Nanobody substitutions against a bacterial response regulator

The target is a response regulator from Bacilli, or possibly one domain of it. Its site is mostly helices and a loop, where acidic side chains lie among hydrophobic ones.

Target sequence: MIKTAICDDIPQMADAVEELLIQYNQKLFEASVFYYPQNLIRHMKKTEFDLFILDIEFPNTTGIDLAEVIRKNNLNVPIIFLTNYREYMEDVFKVQTFDYIIKPVTKENFFPVLDRVLRYLDVGEERFIFSYNKKSYSLKLNELVYFEKNRRQVIIHTLNEVYVSNMSTTTILSELNDCFVQVHTSFIVNVKYIKEIGNNFLILKKDNNNSIEVPISRKYKETARDKILMKLRDIV

Starting nanobody: QLQLVESGGGLVQAGGSMRLSCAASGSIIALSMGWHRQAPGKQRELVAAISLKAKRYDDSVKGRFTISRDNTKNTVYLQMNSLKVEDTAVYYCARIIWLIGEATYWGQGTQVTVSS

Folding the sequences together gives this model.
């Protein structure tokens, strides 16, 4: 089930969103409703949500402030804003919003957004499976940052830990989706974490304190650039 | 990155008035913004804050100071009336996140000096 936080200070609006989630799919979403942003922030210490549906207007704060709090610990979780006003578009862009819906929320404007959420989350549920030292591992593809080949070993760089395995580049690529691009004989990167694209390098960022420079070799330069730009467009 | 530039500070006699301005490099309509001050030898303190629907004031300035904004100019104002010598400080504009009590962007500050 998709753990979903709904935050809106108007109970009737929060209930309407929850009802639309049920109408979309009765068994797919586990919704938690919060009338106060402070209660959502407190609950987030105990619960990891897969989707946020936020109003922008609150009596004492904004949904943009709330989204910035969410982004401190989760750069990639989909956030959907609901608002009465179009003028917030610049502000929601700054917090990497997934979508922005003008109220009233209806099947017609909400269900297509939910379809895109499901496609986005399905990519995040895919697993990379490998073995090392007689142990089996299963890692979420969306948590993999980059692969570094060192002779017969691959170093698997994730958000939290580093893993080692003996895998060929061909085998590694066969277990990945098309969000992963080989940019060097020794490097495969997840497009999701690219911060900067230079002539001969990429900058990857897995959090605010960690940036990693990865070289782009001449062999891969044209193909990698085109593929990265296509994937950035499609991830929308 | 949001850039904030304060202006309007200077010297004023006690009982006088002054208006500070904070020009932002981008939209502030959906942001919580604040004015802080730092007196000599003291820690920086929040003076006033504004969000979409709310304004808040420190008790020491309530009734004398008014925070406002012009979203078309991306500017936040602090109108300071009935100034006291104790209001002497460097005043800073900030982007604040009220929910966690943090400021994410700061201006360079403008000096306000209240003479007796």
């Amino acid at each position: 089930m998709i753990k979903t936080a709904i935050c809106d200070d108007i109970p009737q609006m929060a209930d309407a969103v929850e009802e639309l989630l049920i109408q979309y799919n009765q068994k797919l979403f586990e919704a938690s409703v919060f009338y106060y942003p402070q209660n959502l922030i407190r609950h987030m210490k105990k619960t990891e949500f897969d989707l946020f549906i936020l109003d922008i207007e609150f009596p004492n704060t904004t949904g943009i402030d709330l989204a910035e709090v969410i982004r401190k610990n989760n750069l990639n979780v989909p956030i959907i804003f609901l608002t009465n006003y179009r003028e917030y578009m610049e502000d929601v862009f700054k917090v990497q919003t997934f979508d922005y819906i003008i109220k009233p929320v209806t099947k017609e404007n909400f269900f297509p957004v939910l379809d895109r959420v499901l496609r986005y989350l399905d990519v995040g549920e895919e697993r990379f499976i490998f073995s090392y030292n007689k142990k089996s591992y299963s890692l979420k593809l969306n948590e993999l940052v980059y692969f570094e080949k060192n002779r017969r070993q691959v170093i698997i760089h994730t958000l939290n830990e580093v893993y080692v395995s003996n895998m060929s580049t061909t085998t590694i690529l066969s277990e990945l989706n098309d969000c992963f691009v080989q940019v060097h004989t020794s490097f495969i990167v997840n497009v999701k974490y690219i911060k900067e694209i230079g002539n001969n390098f990429l900058i990857l960022k897995k959090d605010n304190n960690n940036s990693i420079e990865v070289p782009i070799s001449r062999k891969y330069k044209e193909t990698a650039r085109d593929k990265i730009l296509m994937k950035l467009r499609d991830i929308v | 990155q949001l850039q904030l530039v304060e202006s309007g500070g200077g010297l004023v006699q006690a009982g006088g008035s002054m208006r500070l301005s904070c020009a932002a490099s981008g939209s502030i309509i959906a942001l919580s913004m604040g004015w802080h001050r730092q007196a000599p030898g003291k820690q920086r303190e929040l003076v006033a804050a504004i969000s979409l629907k709310a304004k808040r004031y420190d008790d020491s300035v309530k009734g004398r100071f008014t925070i406002s904004r012009d979203n078309t100019k991306n500017t936040v104002y602090l109108q300071m009336n009935s100034l006291k010598v104790e209001d002497t400080a460097v005043y800073y504009c900030a982007r604040i996140i009220w929910l966690i009590g943090e400021a994410t962007y700061w201006g360079q500050g403008t000096q306000v000096t209240v003479s007796s």

All structures and binding effects here are computed, not measured, and may be mistaken. Numbering is sequential along each chain, not by an antibody scheme. Substitutions are in the binder, and each design is built from and compared with the baseline, the best design so far.

What does p.Leu31Val/p.Arg95Trp/p.Trp98Met, spanning binding loops CDR1 and CDR3, do?

Result: It is predicted to bind more tightly and becomes the baseline. Trp95 trades arginine's salt bridges to target Asp65 and Glu68 for packing against Ile64, Glu68 and Lys94, plus a hydrogen bond to Asp65. Val31 rests against target Ile64, which leucine only grazed, while Met98 makes no lasting contact. Better packing may explain the gain, but no substitution can be credited alone.

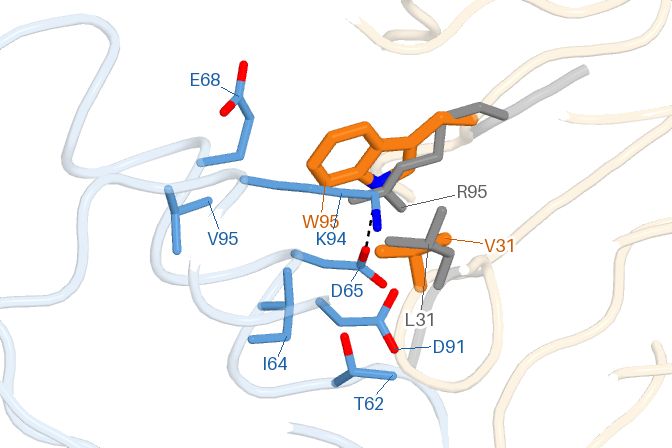
Binder p.Arg95Trp/p.Leu31Val, with old side chains gray, new ones orange, and target residues including Ile64, Asp65 and Glu68 blue. Here and below, any dashes link polar atoms that lie close in one sampled model; some don't hold up in repeat predictions, and the text doesn't count them.

How does p.Leu99Asn/p.Glu102Tyr in CDR3 fare?

Result: Much weaker binding is predicted, with no reliable placement of the binder. Leu99 had nestled among target Pro37, Gln38, Ile41, Thr61 and Leu66, and Glu102 had formed a salt bridge with target Lys72. Losing either the hydrophobic fit or the charge pair could be responsible.

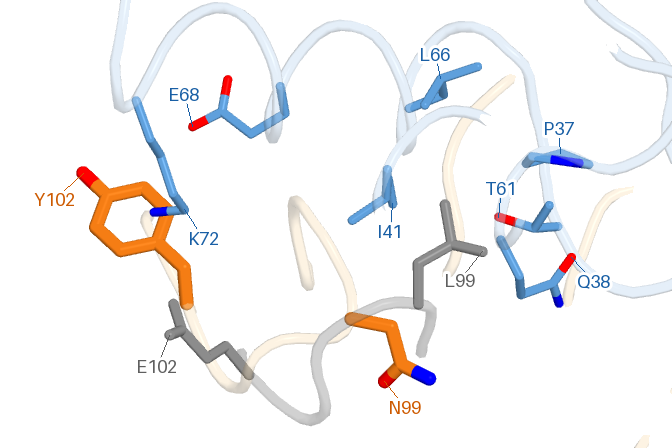
Binder p.Leu99Asn/p.Glu102Tyr overlaid on the baseline pose, with target Ile41, Leu66 and Lys72.

What about p.Ile29Val/p.Val31Ala/p.Trp95Tyr, across CDR1 and CDR3?

Result: This is expected to hurt greatly, and the pose is uncertain. All three side chains shrink, which may loosen the packing of Ile29 on target Tyr88, and of Val31 and Trp95 on target Ile64.

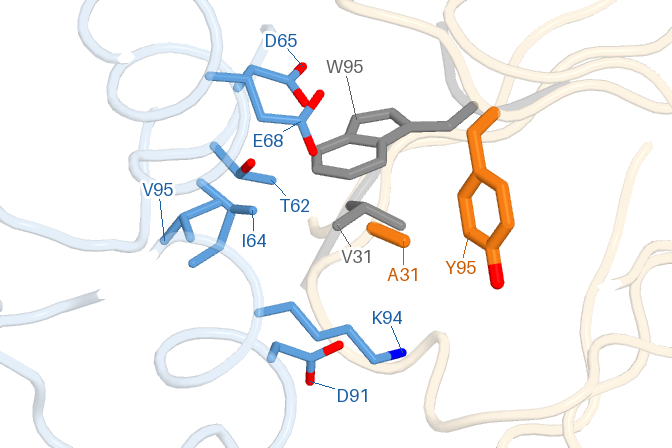
Binder p.Trp95Tyr/p.Val31Ala with target Ile64, Asp65 and Glu68.

How does p.Leu99Ile/p.Ile100Leu in CDR3 compare?

Result: It is predicted to bind more weakly. Ile99 reaches the same target residues as leucine, whereas Leu100 keeps target Val69 but loses Lys72. Since both swaps are between isomers, branching appears to matter at one or both positions.

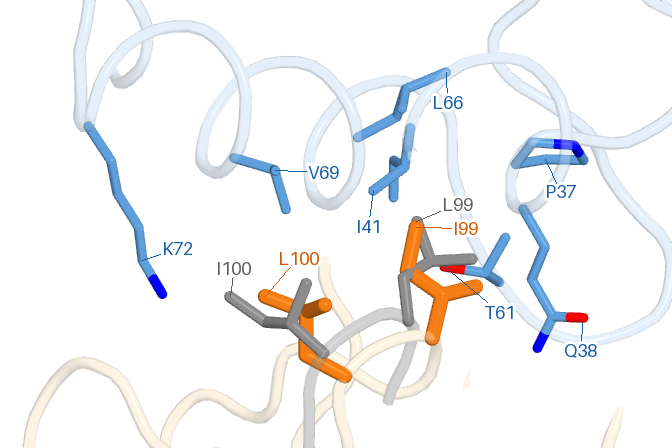
Binder p.Leu99Ile/p.Ile100Leu, the old binder overlaid on the new pose, with target Ile41, Val69 and Lys72.

What follows from p.Ala30Ile in CDR1?

Result: Predicted binding is far weaker, and no dependable pose emerges. Ala30 lies against target Tyr88 and Asp91 while its backbone hydrogen-bonds to Thr62 and Asp91. So close an approach probably leaves little room for isoleucine.

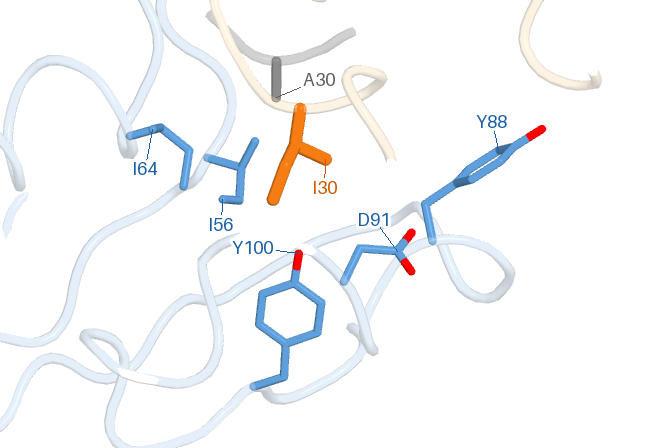
Binder p.Ala30Ile with target Ile64, Tyr88 and Asp91.

What is the effect of p.Leu99His in CDR3?

Result: This substitution alone is expected to hurt severely, leaving the binding geometry unresolved. Histidine's flat, polar ring is probably a poor match for the largely hydrophobic patch that leucine covers around target Pro37, Ile41 and Leu66.

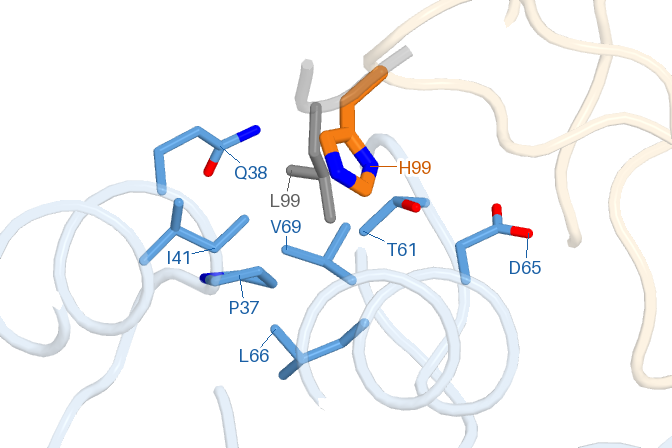
Binder p.Leu99His with target Pro37, Ile41 and Leu66.

What happens with p.Leu52Ile/p.Gly101Asn, in CDR2 and CDR3?

Result: The design is predicted to bind much more tightly, and both substitutions join the baseline. Ile52 keeps target Glu57, Thr62 and Tyr88 but gives up Ile56; position 101 has no persistent contact before or after. Binder Ile29 gains a backbone hydrogen bond to target Asp91, while binder Ser27 loses one to Glu90. These shifts neither explain so large a gain nor show which substitution supplies it.

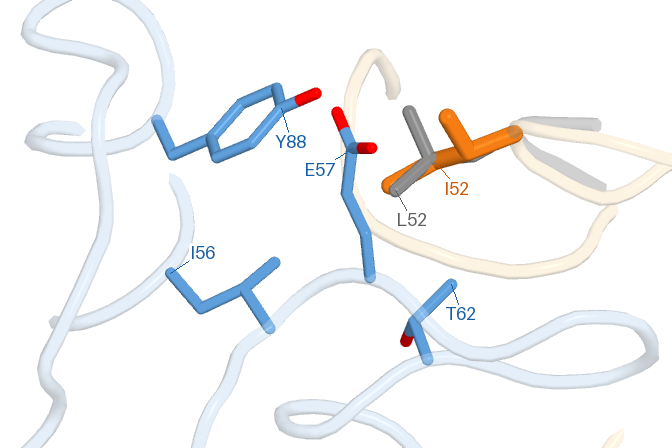
Binder p.Leu52Ile with target Ile56, Glu57, Thr62 and Tyr88.

And p.Ile96Val in CDR3?

Result: It is expected to help and is carried forward. Valine is one carbon smaller, but both side chains merely brush target Asp65, so the contacts leave the improvement unexplained.

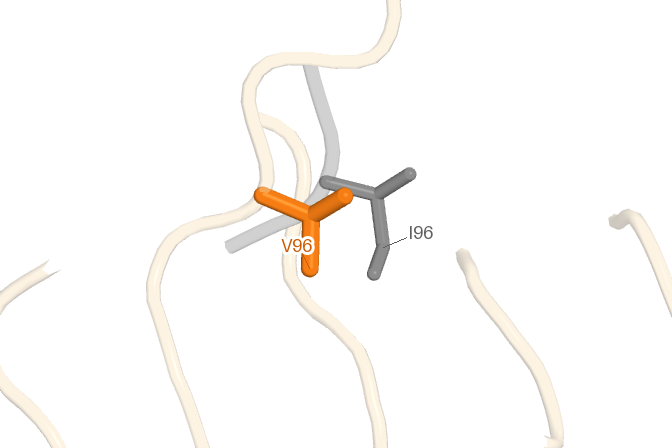
Binder p.Ile96Val, with no target residue near enough to draw.

How does p.Ile52Glu/p.Leu99Tyr, in CDR2 and CDR3, perform?

Result: The prediction is much weaker binding, without a trustworthy pose. Glu52 would put a negative charge where isoleucine packed against target Glu57, and Tyr99 may be too bulky for leucine's place beside target Ile41 and Leu66. Either could contribute.

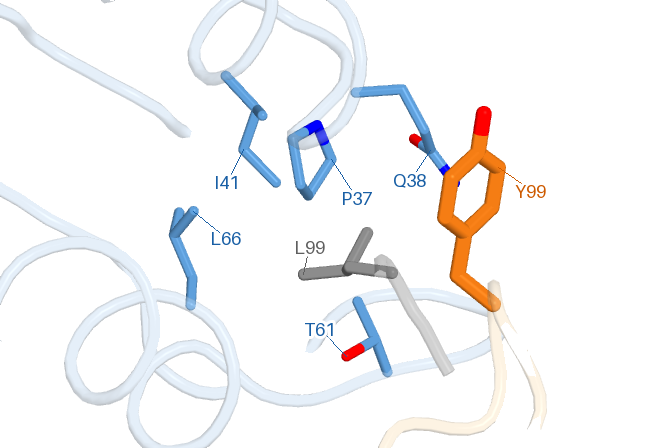
Binder p.Leu99Tyr overlaid on the baseline pose, with target Pro37, Ile41 and Leu66.

What does p.Ser27Gly do in CDR1?

Result: It is expected to hurt considerably. Serine packs against target Glu90, hydrogen-bonds to Asp91 and makes a backbone hydrogen bond with Lys94. Glycine offers only a backbone hydrogen bond to Glu90. The missing hydroxyl and added flexibility are plausible causes.

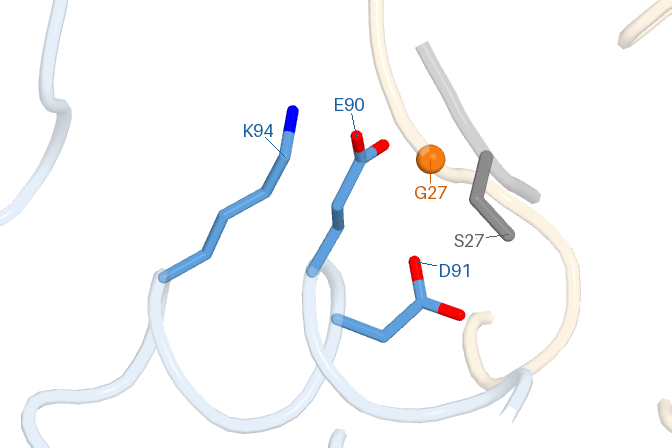
Binder p.Ser27Gly with target Glu90, Asp91 and Lys94.

What if CDR1 carries p.Ala30Glu?

Result: Binding is predicted to be far weaker, and the binder's position is unclear. Glutamate brings bulk and negative charge where alanine touched target Tyr88 and Asp91. Uncharged isoleucine also fares badly here, suggesting crowding as the shared problem, perhaps compounded by repulsion.

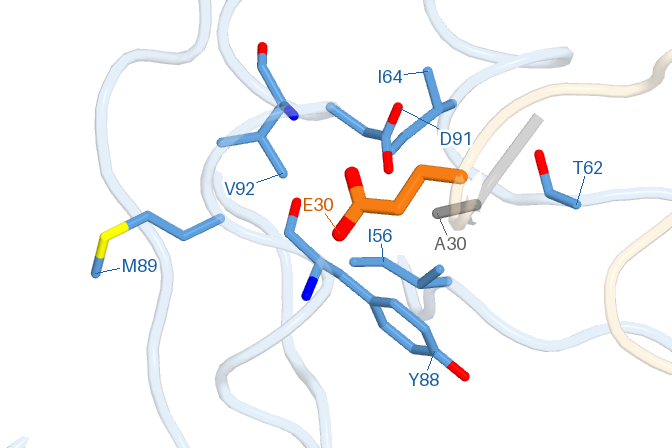
Binder p.Ala30Glu overlaid on the baseline pose, with target Thr62, Tyr88 and Asp91.

How does p.Trp95Tyr in CDR3 fare on its own?

Result: It is predicted to bind much more weakly. Tyrosine touches and hydrogen-bonds to target Glu68, but loses tryptophan's packing on Ile64 and Lys94 and its bond to Asp65. Binder Ser32 also loses its backbone bond to Asp65, although binder Ile97 and Leu99 now pack there. The larger indole ring seems better able to span this surface.

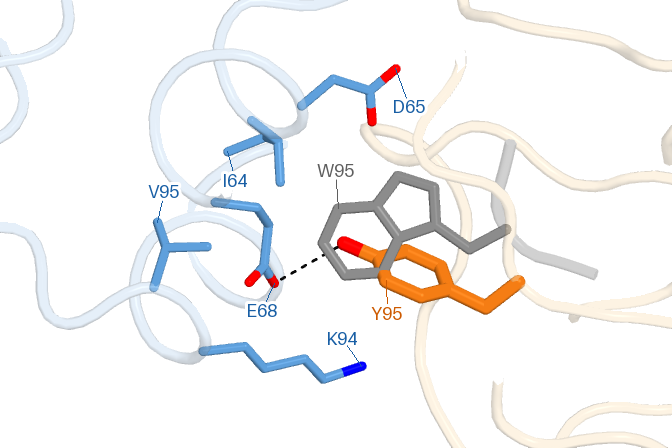
Binder p.Trp95Tyr with target Ile64, Asp65, Glu68 and Lys94.

What comes of p.Val31Asp in CDR1?

Result: The substitution is expected to hurt badly, with no convincing pose. Valine's nonpolar contact with target Ile64 would give way to a carboxylate, probably costly to bury near the target's acidic Asp65 and Asp91.

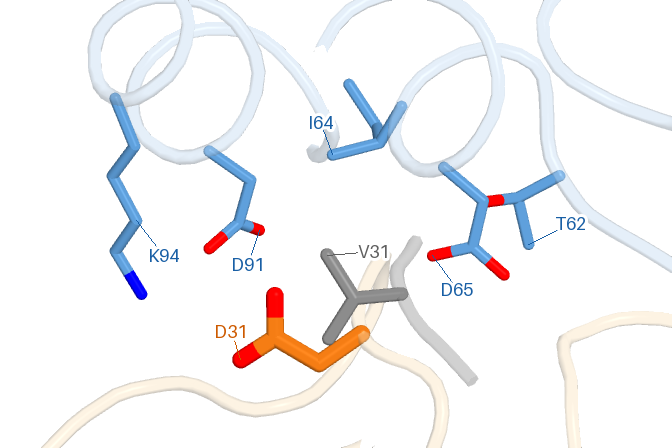
Binder p.Val31Asp with target Ile64, Asp65 and Asp91.

And p.Ile28Asn, in the same loop?

Result: Far weaker binding is predicted, and the arrangement is uncertain. Ile28 only skims target Asp91 and Lys94, so its contacts do not account for this. Its hydrophobic side chain might instead support the loop's shape.

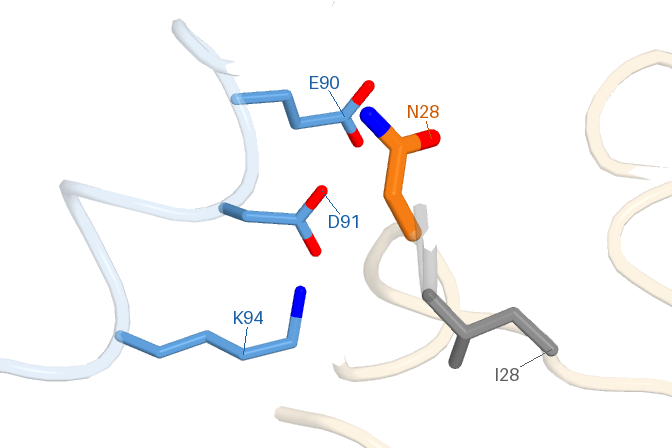
Binder p.Ile28Asn overlaid on the baseline pose, with target Glu90, Asp91 and Lys94.

How does p.Ser27Asp/p.Ser51Lys, in CDR1 and CDR2, compare?

Result: The pair is expected to hurt greatly, and the binder cannot be placed reliably. Asp27 may repel serine's partners, target Glu90 and Asp91. Lys51 may crowd the target loop from Pro59 to Thr62, which serine lightly touches. The two effects cannot be separated.

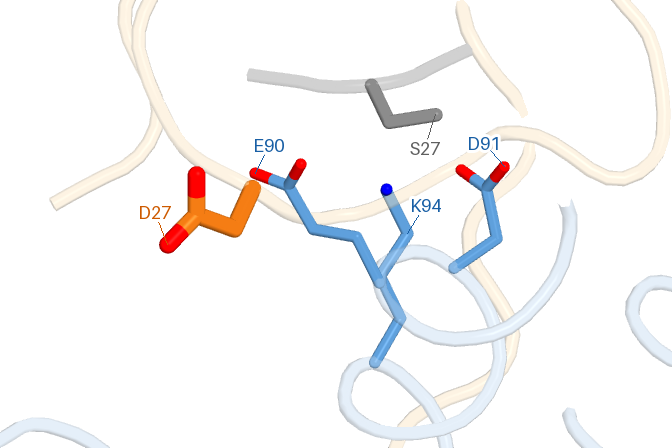
Binder p.Ser27Asp overlaid on the baseline pose, with target Glu90, Asp91 and Lys94.

What does p.Ser51Asn change in CDR2?

Result: This design is predicted to bind much more weakly. Like serine, asparagine makes only glancing contact with target Pro59, Asn60, Thr61 and Thr62, so the contacts offer no explanation. The position may need a small residue.

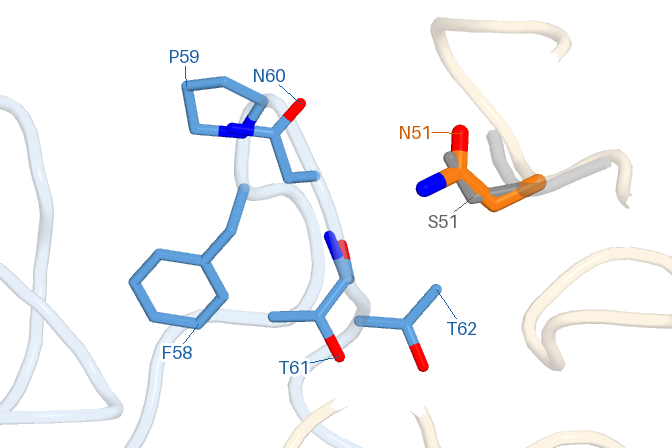
Binder p.Ser51Asn with target Phe58 through Thr62.

What happens with p.Val31Trp/p.Ile52Leu/p.Lys53Trp, across CDR1 and CDR2?

Result: Much weaker binding is expected, with no well-defined pose. Tryptophan may overfill valine's space at target Ile64, or disrupt the packing lysine had with target Glu57 and Pro59. Position 52 also reverts to leucine, so no single substitution can be blamed.

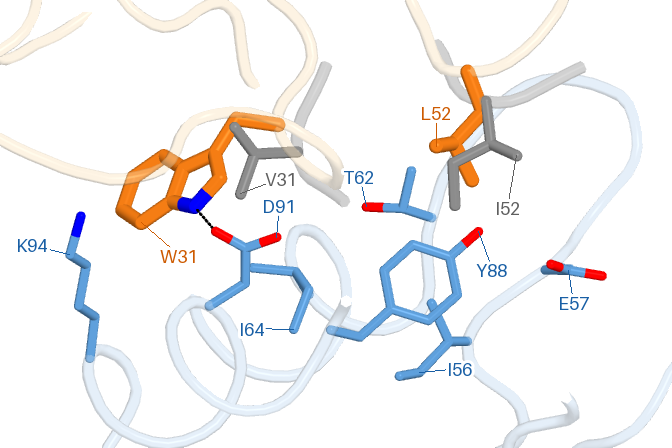
Binder p.Ile52Leu/p.Val31Trp with target Glu57, Ile64 and Tyr88.

Which design comes out best overall?

The one carrying p.Leu31Val/p.Leu52Ile/p.Arg95Trp/p.Ile96Val/p.Trp98Met/p.Gly101Asn is predicted to bind much more tightly than the starting nanobody, with a confidently modelled interface.

Final sequence: QLQLVESGGGLVQAGGSMRLSCAASGSIIAVSMGWHRQAPGKQRELVAAISIKAKRYDDSVKGRFTISRDNTKNTVYLQMNSLKVEDTAVYYCAWVIMLINEATYWGQGTQVTVSS

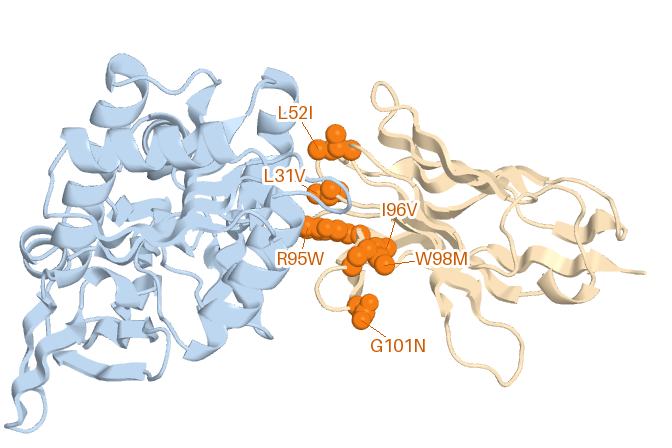
The final complex, with the target pale blue, the binder pale orange and substituted side chains as orange spheres.

What does this target want from a binder?

The predictions favor closely fitted hydrophobic side chains, supported by hydrogen bonds to the target's acids. In CDR3, that means Trp95 spanning target Ile64, Glu68 and Lys94 while bonding to Asp65, and Leu99 on the patch around target Ile41 and Leu66. Binder Ile100 and Glu102 meet target Lys72 through packing and a salt bridge respectively, though neither is tested alone.

In CDR1, they favor compact residues: Ser27 bonding to target Asp91, Ala30 against target Tyr88, and nonpolar Val31 on target Ile64. In CDR2, the preferred design sets Ile52 against target Glu57, Thr62 and Tyr88. Binder Ile28, Ser51 and Val96 are favored over their tested alternatives despite scant contact.

The predictions argue against extra bulk at binder positions 30 and 51, polar or aromatic replacements for Leu99, tyrosine at 95, glycine at 27, and new negative charges facing this acidic surface.